Target, a RidA family protein from Streptomyces: MPLDAHGKLVGEGDAVRQARQVVANLEEQLRAVGSGLAHVVATDVYVVSTDPAALSAVWDVVESSGLSTGPHSSTLLGVACLGYTGQLVEITATAVVPEPS

Starting antibody Fv: VH: EVKLEESGGGLVQPGGSMKLSCVASRFPFSYFIMNWVRQSPEKGLEWVAQIRAKASSYATHYAESVKGRFTISRDDSKSSVYLQMNNLRAEDTGIYYCTGFTYDNWGQGTLVTVSA VL: DIVMTQAAPSVPVTPGESVSISCRSSKSLPERFGGPKLYWFLQRPGQSPQLLIYRATYLHSGVPDRFSGSGSGTAFTLRISRVEAEDVGVYYCMQAEELPRTFGAGTKLELK

Here is the predicted structure of the unmutated complex.
């Protein structure tokens, strides 16, 4: 979700700005559940657009982040809409939660 | 709007040292790769160094021309990236930019002059 | 290292004309998600570089549609239709396929 710490949409009408916030939020969510990028096995990137240019711009954001660490399956899709009003980008990850040491 | 502001440039003698800073604002800095790129009349635009985010263990990469002399670092609590430059040479003269992860945002640059 | 070559150091142009600027890479830039990692920048006098085209063909947000990018493999072209005075500056290509990131030497667009 491209929401800030106050629950407000970041970057209305701006998929790249939303992508930056979604990357940040996803990495924090992985940490909060005891996982991390090394344990990600799949990443799904959704962009509200029919224009490949928008998909490509969002993908550049993903590649410049910690989500580009290590090989894993990745999917990039244009979609008609997402569930939150004004949401243009969503990124989900599937990860293993490692056993506590 | 993403904002990047470099500082710390100036005049330095060959063999000297200098540290550049770049303060970032209006984006989640700590999750993204940062770069230093320099520009001189003789060599044009030249990528210098990259530092990855915490999730990638702050891994660093350097151009061969600066490896062993320059150190890139970051302080995520200050939204800042740094370039420590040692054993400076005349060919290091140029404008130094910090730039973001997709090269769509550049600072205004800080001038470094290495001259006897 | 991938060498980026812009054969023309400068191009004089009359306002309203169209112009093409060429960039060649020493190694083929492969197709990737979103296109080949080839980028075009404009640097106006006294300013920092600004992104014009990403992934060889896509316009960066806010860039007029009289700019376009094309090409694949080792050969890439930036086209400017109906050149305006604000287009004066130096145009650089850059590859981001591998480290070190490398730039062309630039092509200066000058109005006559």
């Amino acid at each position: 979700m491209p929401l800030d710490a106050h629950g407000k949409l970041v970057g209305e009408g701006d998929a790249v700005r939303q992508a930056r916030q979604v990357v940040a939020n996803l990495e924090e969510q992985l940490r909060a559940v005891g996982s991390g990028l090394a344990h990600v096995v799949a990443t799904d990137v959704y962009v509200v657009s029919t224009d490949p240019a928008a998909l490509s711009a969002v993908w550049d954001v993903v590649e410049s982040s910690g989500l580009s660490t290590g090989p894993h399956s990745s999917t990039l899709l244009g979609v008609a809409c997402l569930g939150y009003t004004g949401q243009l980008v969503e990124i989900t990850a599937t990860a293993v939660v490692p056993e506590p040491s | 709007e993403v904002k990047l502001e470099e500082s710390g440039g100036g005049l330095v003698q060959p063999g000297g040292s200098m540290k550049l800073s770049c303060v970032a604002s209006r984006f989640p800095f700590s999750y993204f790769i940062m770069n230093w790129v320099r520009q001189s009349p003789e060599k044009g635009l030249e990528w210098v160094a990259q530092i990855r985010a915490k999730a990638s263990s702050y891994a660093t990469h350097y151009a061969e021309s600066v490896k062993g002399r320059f150190t890139i670092s970051r302080d995520d609590s200050k939204s800042s990236v740094y370039l420590q430059m040692n054993n400076l040479r005349a060919e290091d003269t140029g404008i130094y930019y910090c730039t973001g992860f997709t090269y769509d945002n550049w600072g205004q640059g800080t001038l470094v002059t290495v001259s006897a | 290292d991938i060498v980026m070559t812009q054969a023309a150091p400068s191009v004089p142009v009359t306002p309203g004309e169209s112009v093409s600027i060429s960039c060649r890479s020493s190694k083929s830039l492969p197709e990737r998600f979103g296109g080949p990692k080839l980028y075009w920048f404009l640097q106006r006098p006294g300013q920092s570089p600004q992104l014009l085209i990403y992934r060889a063909t896509y316009l960066h947000s806010g860039v007029p549609d009289r700019f376009s990018g094309s090409g694949s493999g080792t050969a890439f072209t930036l086209r400017i239709s109906r050149v305006e005075a604000e287009d004066v500056g130096v145009y650089y290509c850059m590859q981001a396929e591998e480290l070190p990131r490398t730039f062309g030497a630039g092509t200066k667009l000058e109005l006559k």

The site is mostly helical. The heavy chain covers target Arg20, Val23, Ala24 and Val61 and the loop from Ser65 to Thr69. The light chain lies along the target helix carrying Ser56, Trp59, Asp60 and Glu63, and reaches a strand at Leu76. Numbering is sequential along each chain. All structures and binding effects here are predicted by a model, and none is an experimental measurement.

The first mutant is light-chain F33R, in CDR-L1, where the phenylalanine rests against target Trp59 and Leu76. Computed binding goes up, and the replacement is kept. Arginine holds both contacts and adds a hydrogen bond to the backbone of target Ser74. Its long stem probably stands in for the ring while its polar tip reaches the strand.

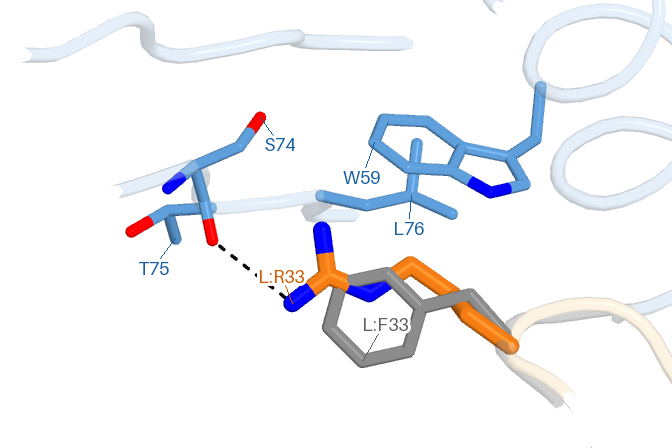
Light-chain F33R, with the old side chain gray, the new one orange, and target Trp59, Ser74, Thr75 and Leu76 blue. Here and below, any dashes link polar atoms that lie close in one sampled model; only those that persist from model to model count as bonds in the text.

Heavy-chain F32Q replaces a CDR-H1 ring seated among target Arg20, Val23, Val61, Ser64 and Ser65. The calculation strongly disfavors it relative to the best design so far. Glutamine cannot be placed reliably, so the explanation is tentative: a flexible amide may be a poor match for the valines.

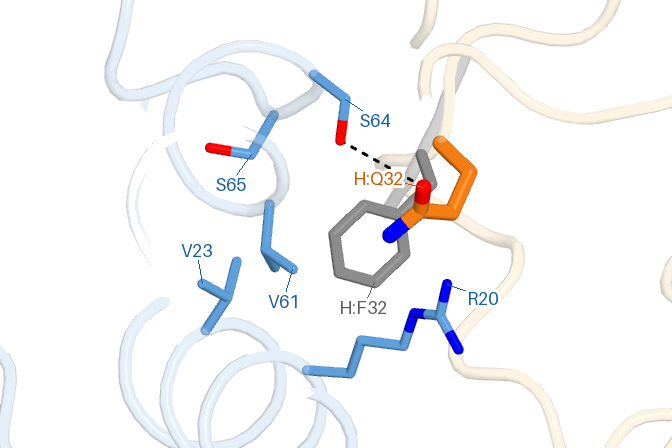
Heavy-chain F32Q among target Arg20, Val23, Val61, Ser64 and Ser65.

Heavy-chain F101G removes a CDR-H3 side chain that currently lies against target Glu63 and Ser64. This mutant is favored by the calculation and carried forward. Glycine only grazes Ser64, but neighboring heavy-chain Thr102 gains a hydrogen bond to target Arg20 and contact with Val61. Losing the bulk may let the loop settle more comfortably.

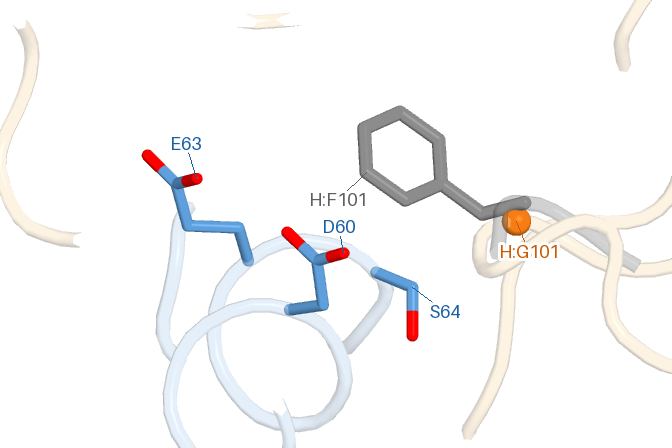
Heavy-chain F101G beside target Asp60, Glu63 and Ser64.

Heavy-chain F32L puts a branched hydrocarbon where the ring touches target Arg20, Val23, Val61 and Ser65. Computed binding drops sharply, and phenylalanine stays. Leucine reaches Arg20 and Ser65 but neither valine, and heavy-chain Pro28 loses target Ala24. Hydrophobicity alone seems insufficient without the right reach and shape.

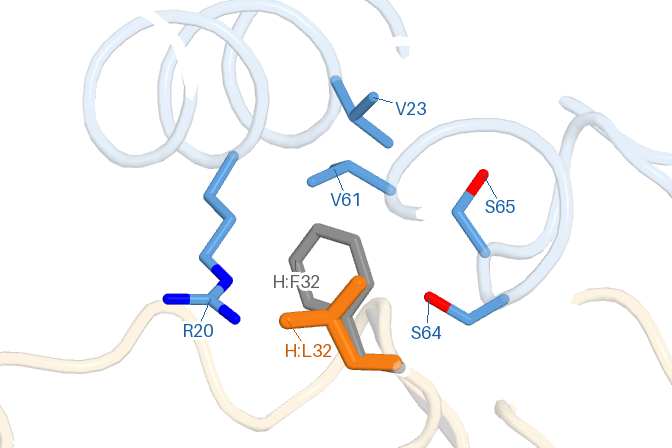
Heavy-chain F32L with target Arg20, Val23, Val61 and Ser65.

Light-chain T57V changes a CDR-L2 residue with no persistent target contact. The calculation rates it about level with the best design so far, which is retained. Valine makes no lasting contact either, so trading a hydroxyl for a methyl probably matters little here.

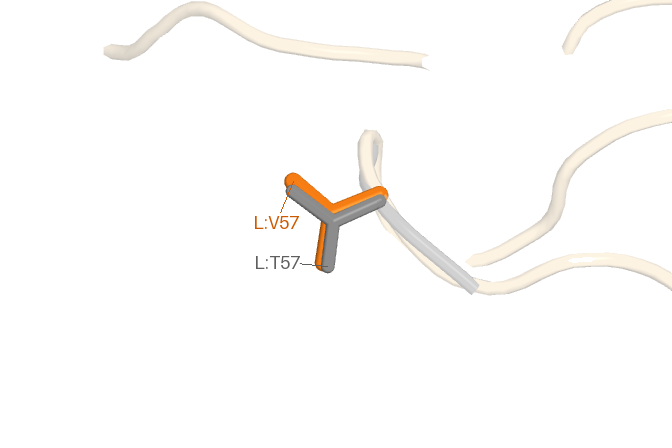
Light-chain T57V, with no target residue near enough to draw.

Light-chain Y54E alters a framework tyrosine that hydrogen-bonds to the backbone of target Ala53 and leans on Ser56 and Ala57. Computed binding goes down, and the mutant is set aside. Glutamate loses those contacts and sits near target Asp60, where like charges probably add repulsion to the cost of removing the ring.

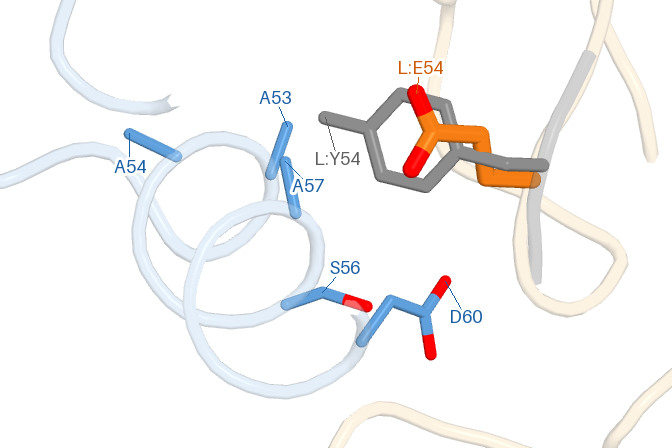
Light-chain Y54E near target Ala53, Ser56, Ala57 and Asp60.

Heavy-chain R52A/light-chain R33F changes two arginines. The first, in CDR-H2, hydrogen-bonds to target Ser68, while the second touches target Trp59 and Leu76 and bonds to the Ser74 backbone. The pair is disfavored by the calculation, so both arginines remain. Alanine has no stable contact, and the restored phenylalanine touches only Trp59. The reversion probably contributes, given the first mutant, but the separate cost of R52A is unknown.

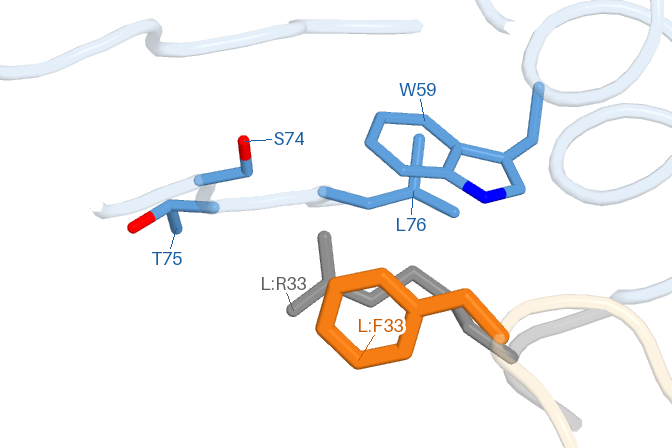
Light-chain R33F beside target Trp59, Ser74 and Leu76.

In heavy-chain Y31V/A53P, the original CDR-H1 tyrosine lies on target Ala24 and Glu27 and hydrogen-bonds to Glu28, while the CDR-H2 alanine has no regular partner. Computed binding rises, making this the best design so far. Valine gives up Glu28 but nestles among target Val23, Ala24, Glu27 and Leu37, and its backbone bonds to that of Gly66. Proline just brushes target Ser65 and Gly66.

Nearby, heavy-chain Arg52 bonds to the target Ser68 backbone, and heavy-chain Ala55 gains contact with target Ala38 and a bond from its own backbone to Thr69. Heavy-chain Thr102 loses its bond to target Arg20. A compact valine and a stiffer proline may seat both loops more closely, though their contributions cannot be separated.

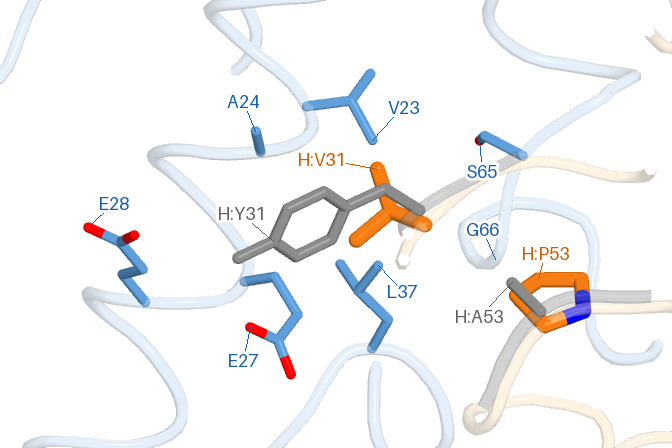
Heavy-chain Y31V/A53P with target Val23, Ala24, Glu27, Glu28, Leu37, Ser65 and Gly66.

Heavy-chain F32M/light-chain G34A replaces the ring against target Arg20, Val23, Val61 and Ser65, along with a CDR-L1 glycine whose backbone bonds to target Ser56. The calculation disfavors the combination, and it is dropped. Methionine exchanges Val23 for Ser64, while alanine keeps the bond and adds packing against target Ser56 and Trp59. Elsewhere, contacts form with target Arg20 and Ser74, but others with Ala24, Ala38 and Ser68 disappear. A poorer heavy-chain fit may outweigh the gains.

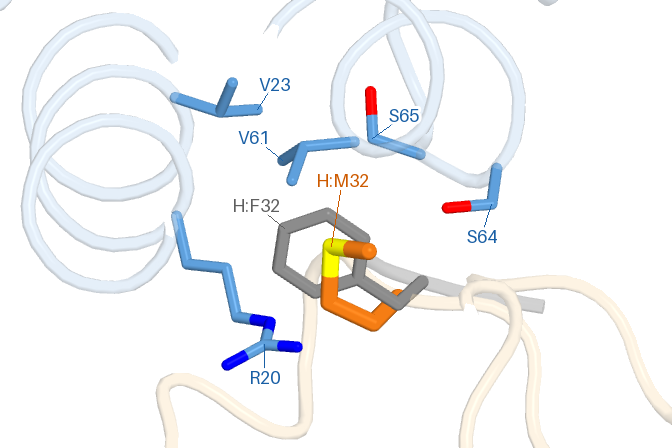
Heavy-chain F32M amid target Arg20, Val23, Val61, Ser64 and Ser65.

Heavy-chain F32Y/light-chain Y54V adds a hydroxyl to that same ring and removes the tyrosine touching target Ala53, Ser56 and Ala57. Computed binding falls, and neither replacement is kept. Heavy-chain Tyr32 preserves the ring contacts and bonds to the target Arg20 backbone, whereas light-chain Val54 merely skims target Asp60. Heavy-chain Arg52 also loses its bond to target Ser68, and light-chain Arg55 its packing against Asp60. Y54V looks the likelier cause, but this mutant does not isolate it.

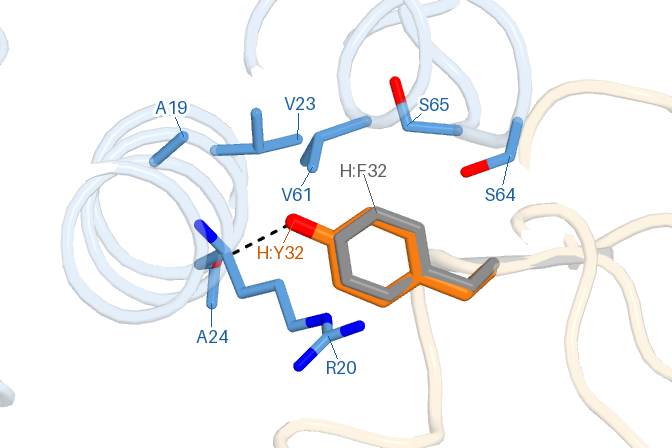
Heavy-chain F32Y with target Arg20, Val23, Val61 and Ser65.

Heavy-chain F32E introduces a negative charge where phenylalanine meets target Arg20, Val23, Val61 and Ser65. It is heavily disfavored by the calculation and discarded. Glutamate forms a salt bridge with Arg20, and heavy-chain Thr102 regains its bond there, but the ring's packing is gone. Heavy-chain Pro28 also loses target Ala24, and heavy-chain Val31 loses target Glu27 and Leu37. The charge pair apparently cannot repay the loss of nonpolar contact along the loop.

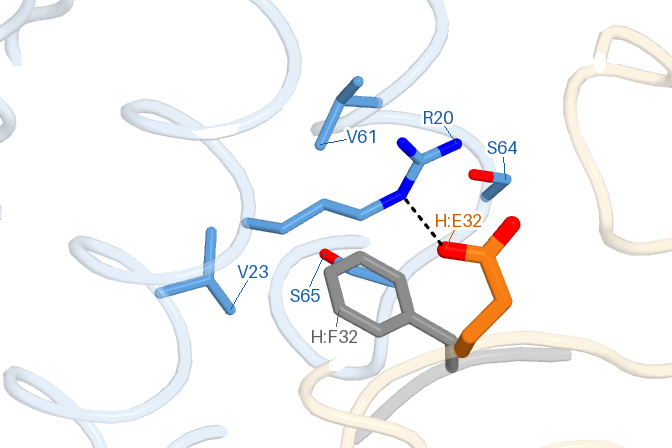
Heavy-chain F32E near target Arg20, Val23, Val61 and Ser65.

Heavy-chain P28V/D104Q changes a CDR-H1 proline resting on target Arg20 and Ala24 and a CDR-H3 aspartate salt-bridged to Arg20. Computed binding goes down, leaving the best design so far unchanged. Valine touches only Ala24, glutamine offers Arg20 a neutral hydrogen bond, and heavy-chain Arg52 loses the target Ser68 backbone. Both replacements reduce the engagement of Arg20, a plausible reason for the decline.

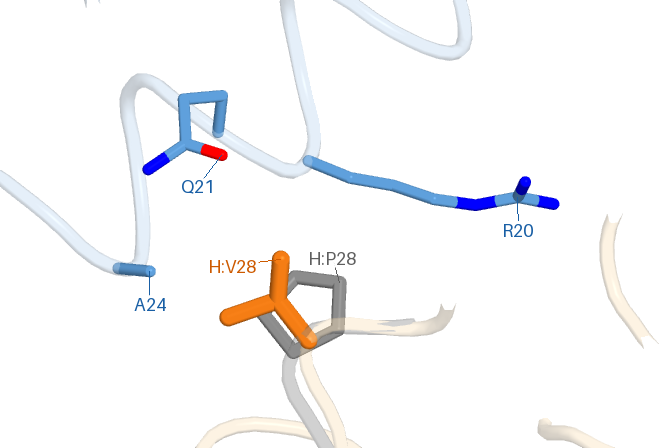
Heavy-chain P28V beside target Arg20, Gln21 and Ala24.

Light-chain R33K/P36I replaces the arginine contacting target Trp59, Ser74 and Leu76, and a CDR-L1 proline without a consistent target contact. Computed binding is essentially unchanged, and the pair is not adopted. Lysine keeps the packing and the Ser74 backbone bond. It lacks arginine's other bond to Ser74, but its own backbone bonds to Trp59. Isoleucine finds no lasting partner. Either long, basic side chain appears to suit position 33.

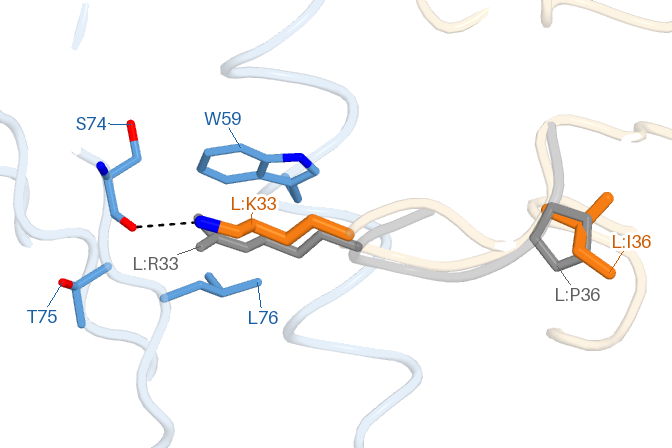
Light-chain R33K/P36I with target Trp59, Ser74, Thr75 and Leu76.

Heavy-chain F27L/F32D replaces two CDR-H1 rings, the first against target Arg20 and the second against Arg20, Val23, Val61 and Ser65. Computed binding falls steeply, so both rings stay. Leucine hardly reaches Arg20, and aspartate has only a hydrogen bond to target Ser64. Heavy-chain Thr102 regains target Arg20, but heavy-chain contacts with target Glu27, Leu37 and Ser68 are lost. The resemblance to F32E suggests that the acid accounts for much of the drop, although F27L may add to it.

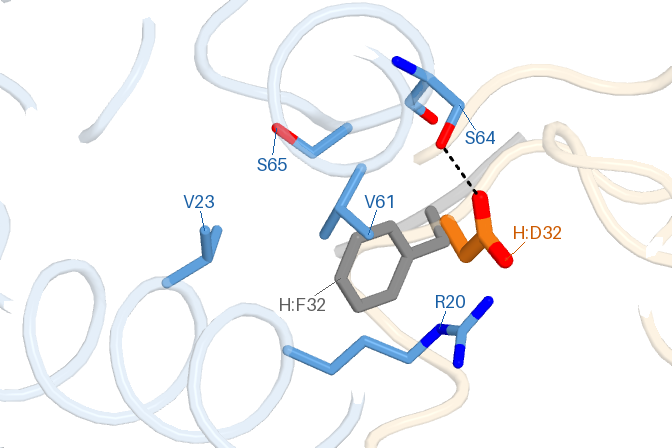
Heavy-chain F32D among target Arg20, Val23, Val61, Ser64 and Ser65.

Heavy-chain V31A/light-chain Y54N shortens the valine touching target Val23, Ala24, Glu27 and Leu37 and the tyrosine touching target Ala53, Ser56 and Ala57. The mutant is disfavored by the calculation and not retained. Alanine keeps only the backbone bond to target Gly66, while asparagine hydrogen-bonds to target Ser56 and Asp60. Other contacts shift, with a gain at target Arg20 and losses at Ala38 and Ser68. The new polar contacts probably fail to make up for the packing removed at both positions.

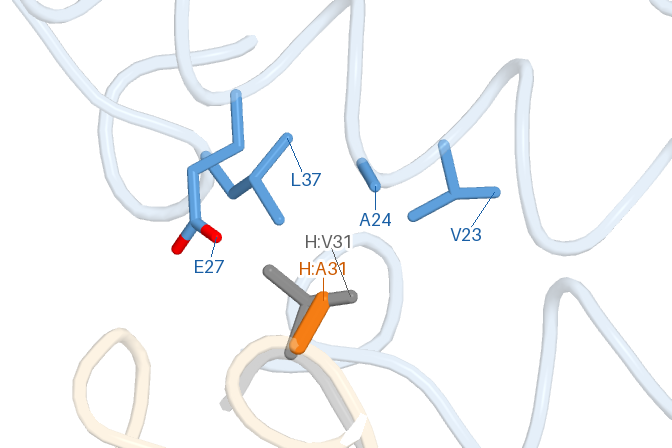
Heavy-chain V31A beside target Val23, Ala24, Glu27 and Leu37.

The best design overall, strongly favored by the calculation over the start, carries heavy-chain Y31V/A53P/F101G and light-chain F33R: VH: EVKLEESGGGLVQPGGSMKLSCVASRFPFSVFIMNWVRQSPEKGLEWVAQIRPKASSYATHYAESVKGRFTISRDDSKSSVYLQMNNLRAEDTGIYYCTGGTYDNWGQGTLVTVSA VL: DIVMTQAAPSVPVTPGESVSISCRSSKSLPERRGGPKLYWFLQRPGQSPQLLIYRATYLHSGVPDRFSGSGSGTAFTLRISRVEAEDVGVYYCMQAEELPRTFGAGTKLELK

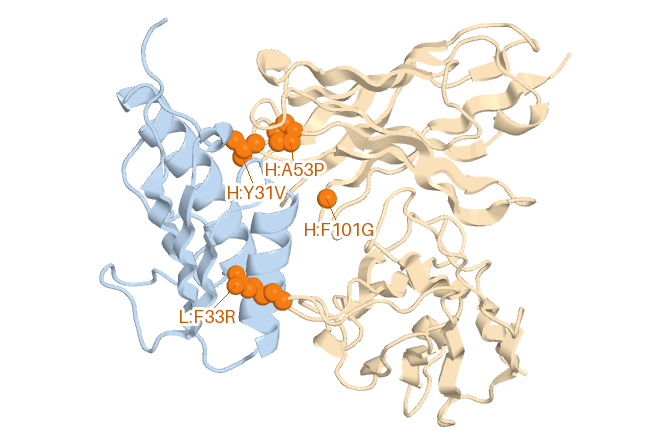
The final complex, with the target pale blue, the binder pale orange and side chains that differ from the start as orange spheres.

Against this target, the predictions most clearly favor phenylalanine at heavy-chain 32, spanning target Arg20, Val23 and Val61. Tyrosine preserves those contacts but is untested alone. Around that ring, they favor heavy-chain Val31 and Pro53 as a pair, glycine over phenylalanine at heavy-chain 101, and keeping heavy-chain Pro28 and Asp104 together beside target Arg20.

On the light chain, they favor a long, basic residue at 33 that covers target Trp59 and Leu76 while bonding to Ser74, and tyrosine at 54 against the helix. Light-chain Lys37, Tyr39 and Arg55 complement acidic target Asp60 and Glu63, though no mutant tests them. The predictions argue against leucine, glutamine or an acid at heavy-chain 32, an acid at light-chain 54, and giving up well-fitted nonpolar packing for an extra hydrogen bond or salt bridge.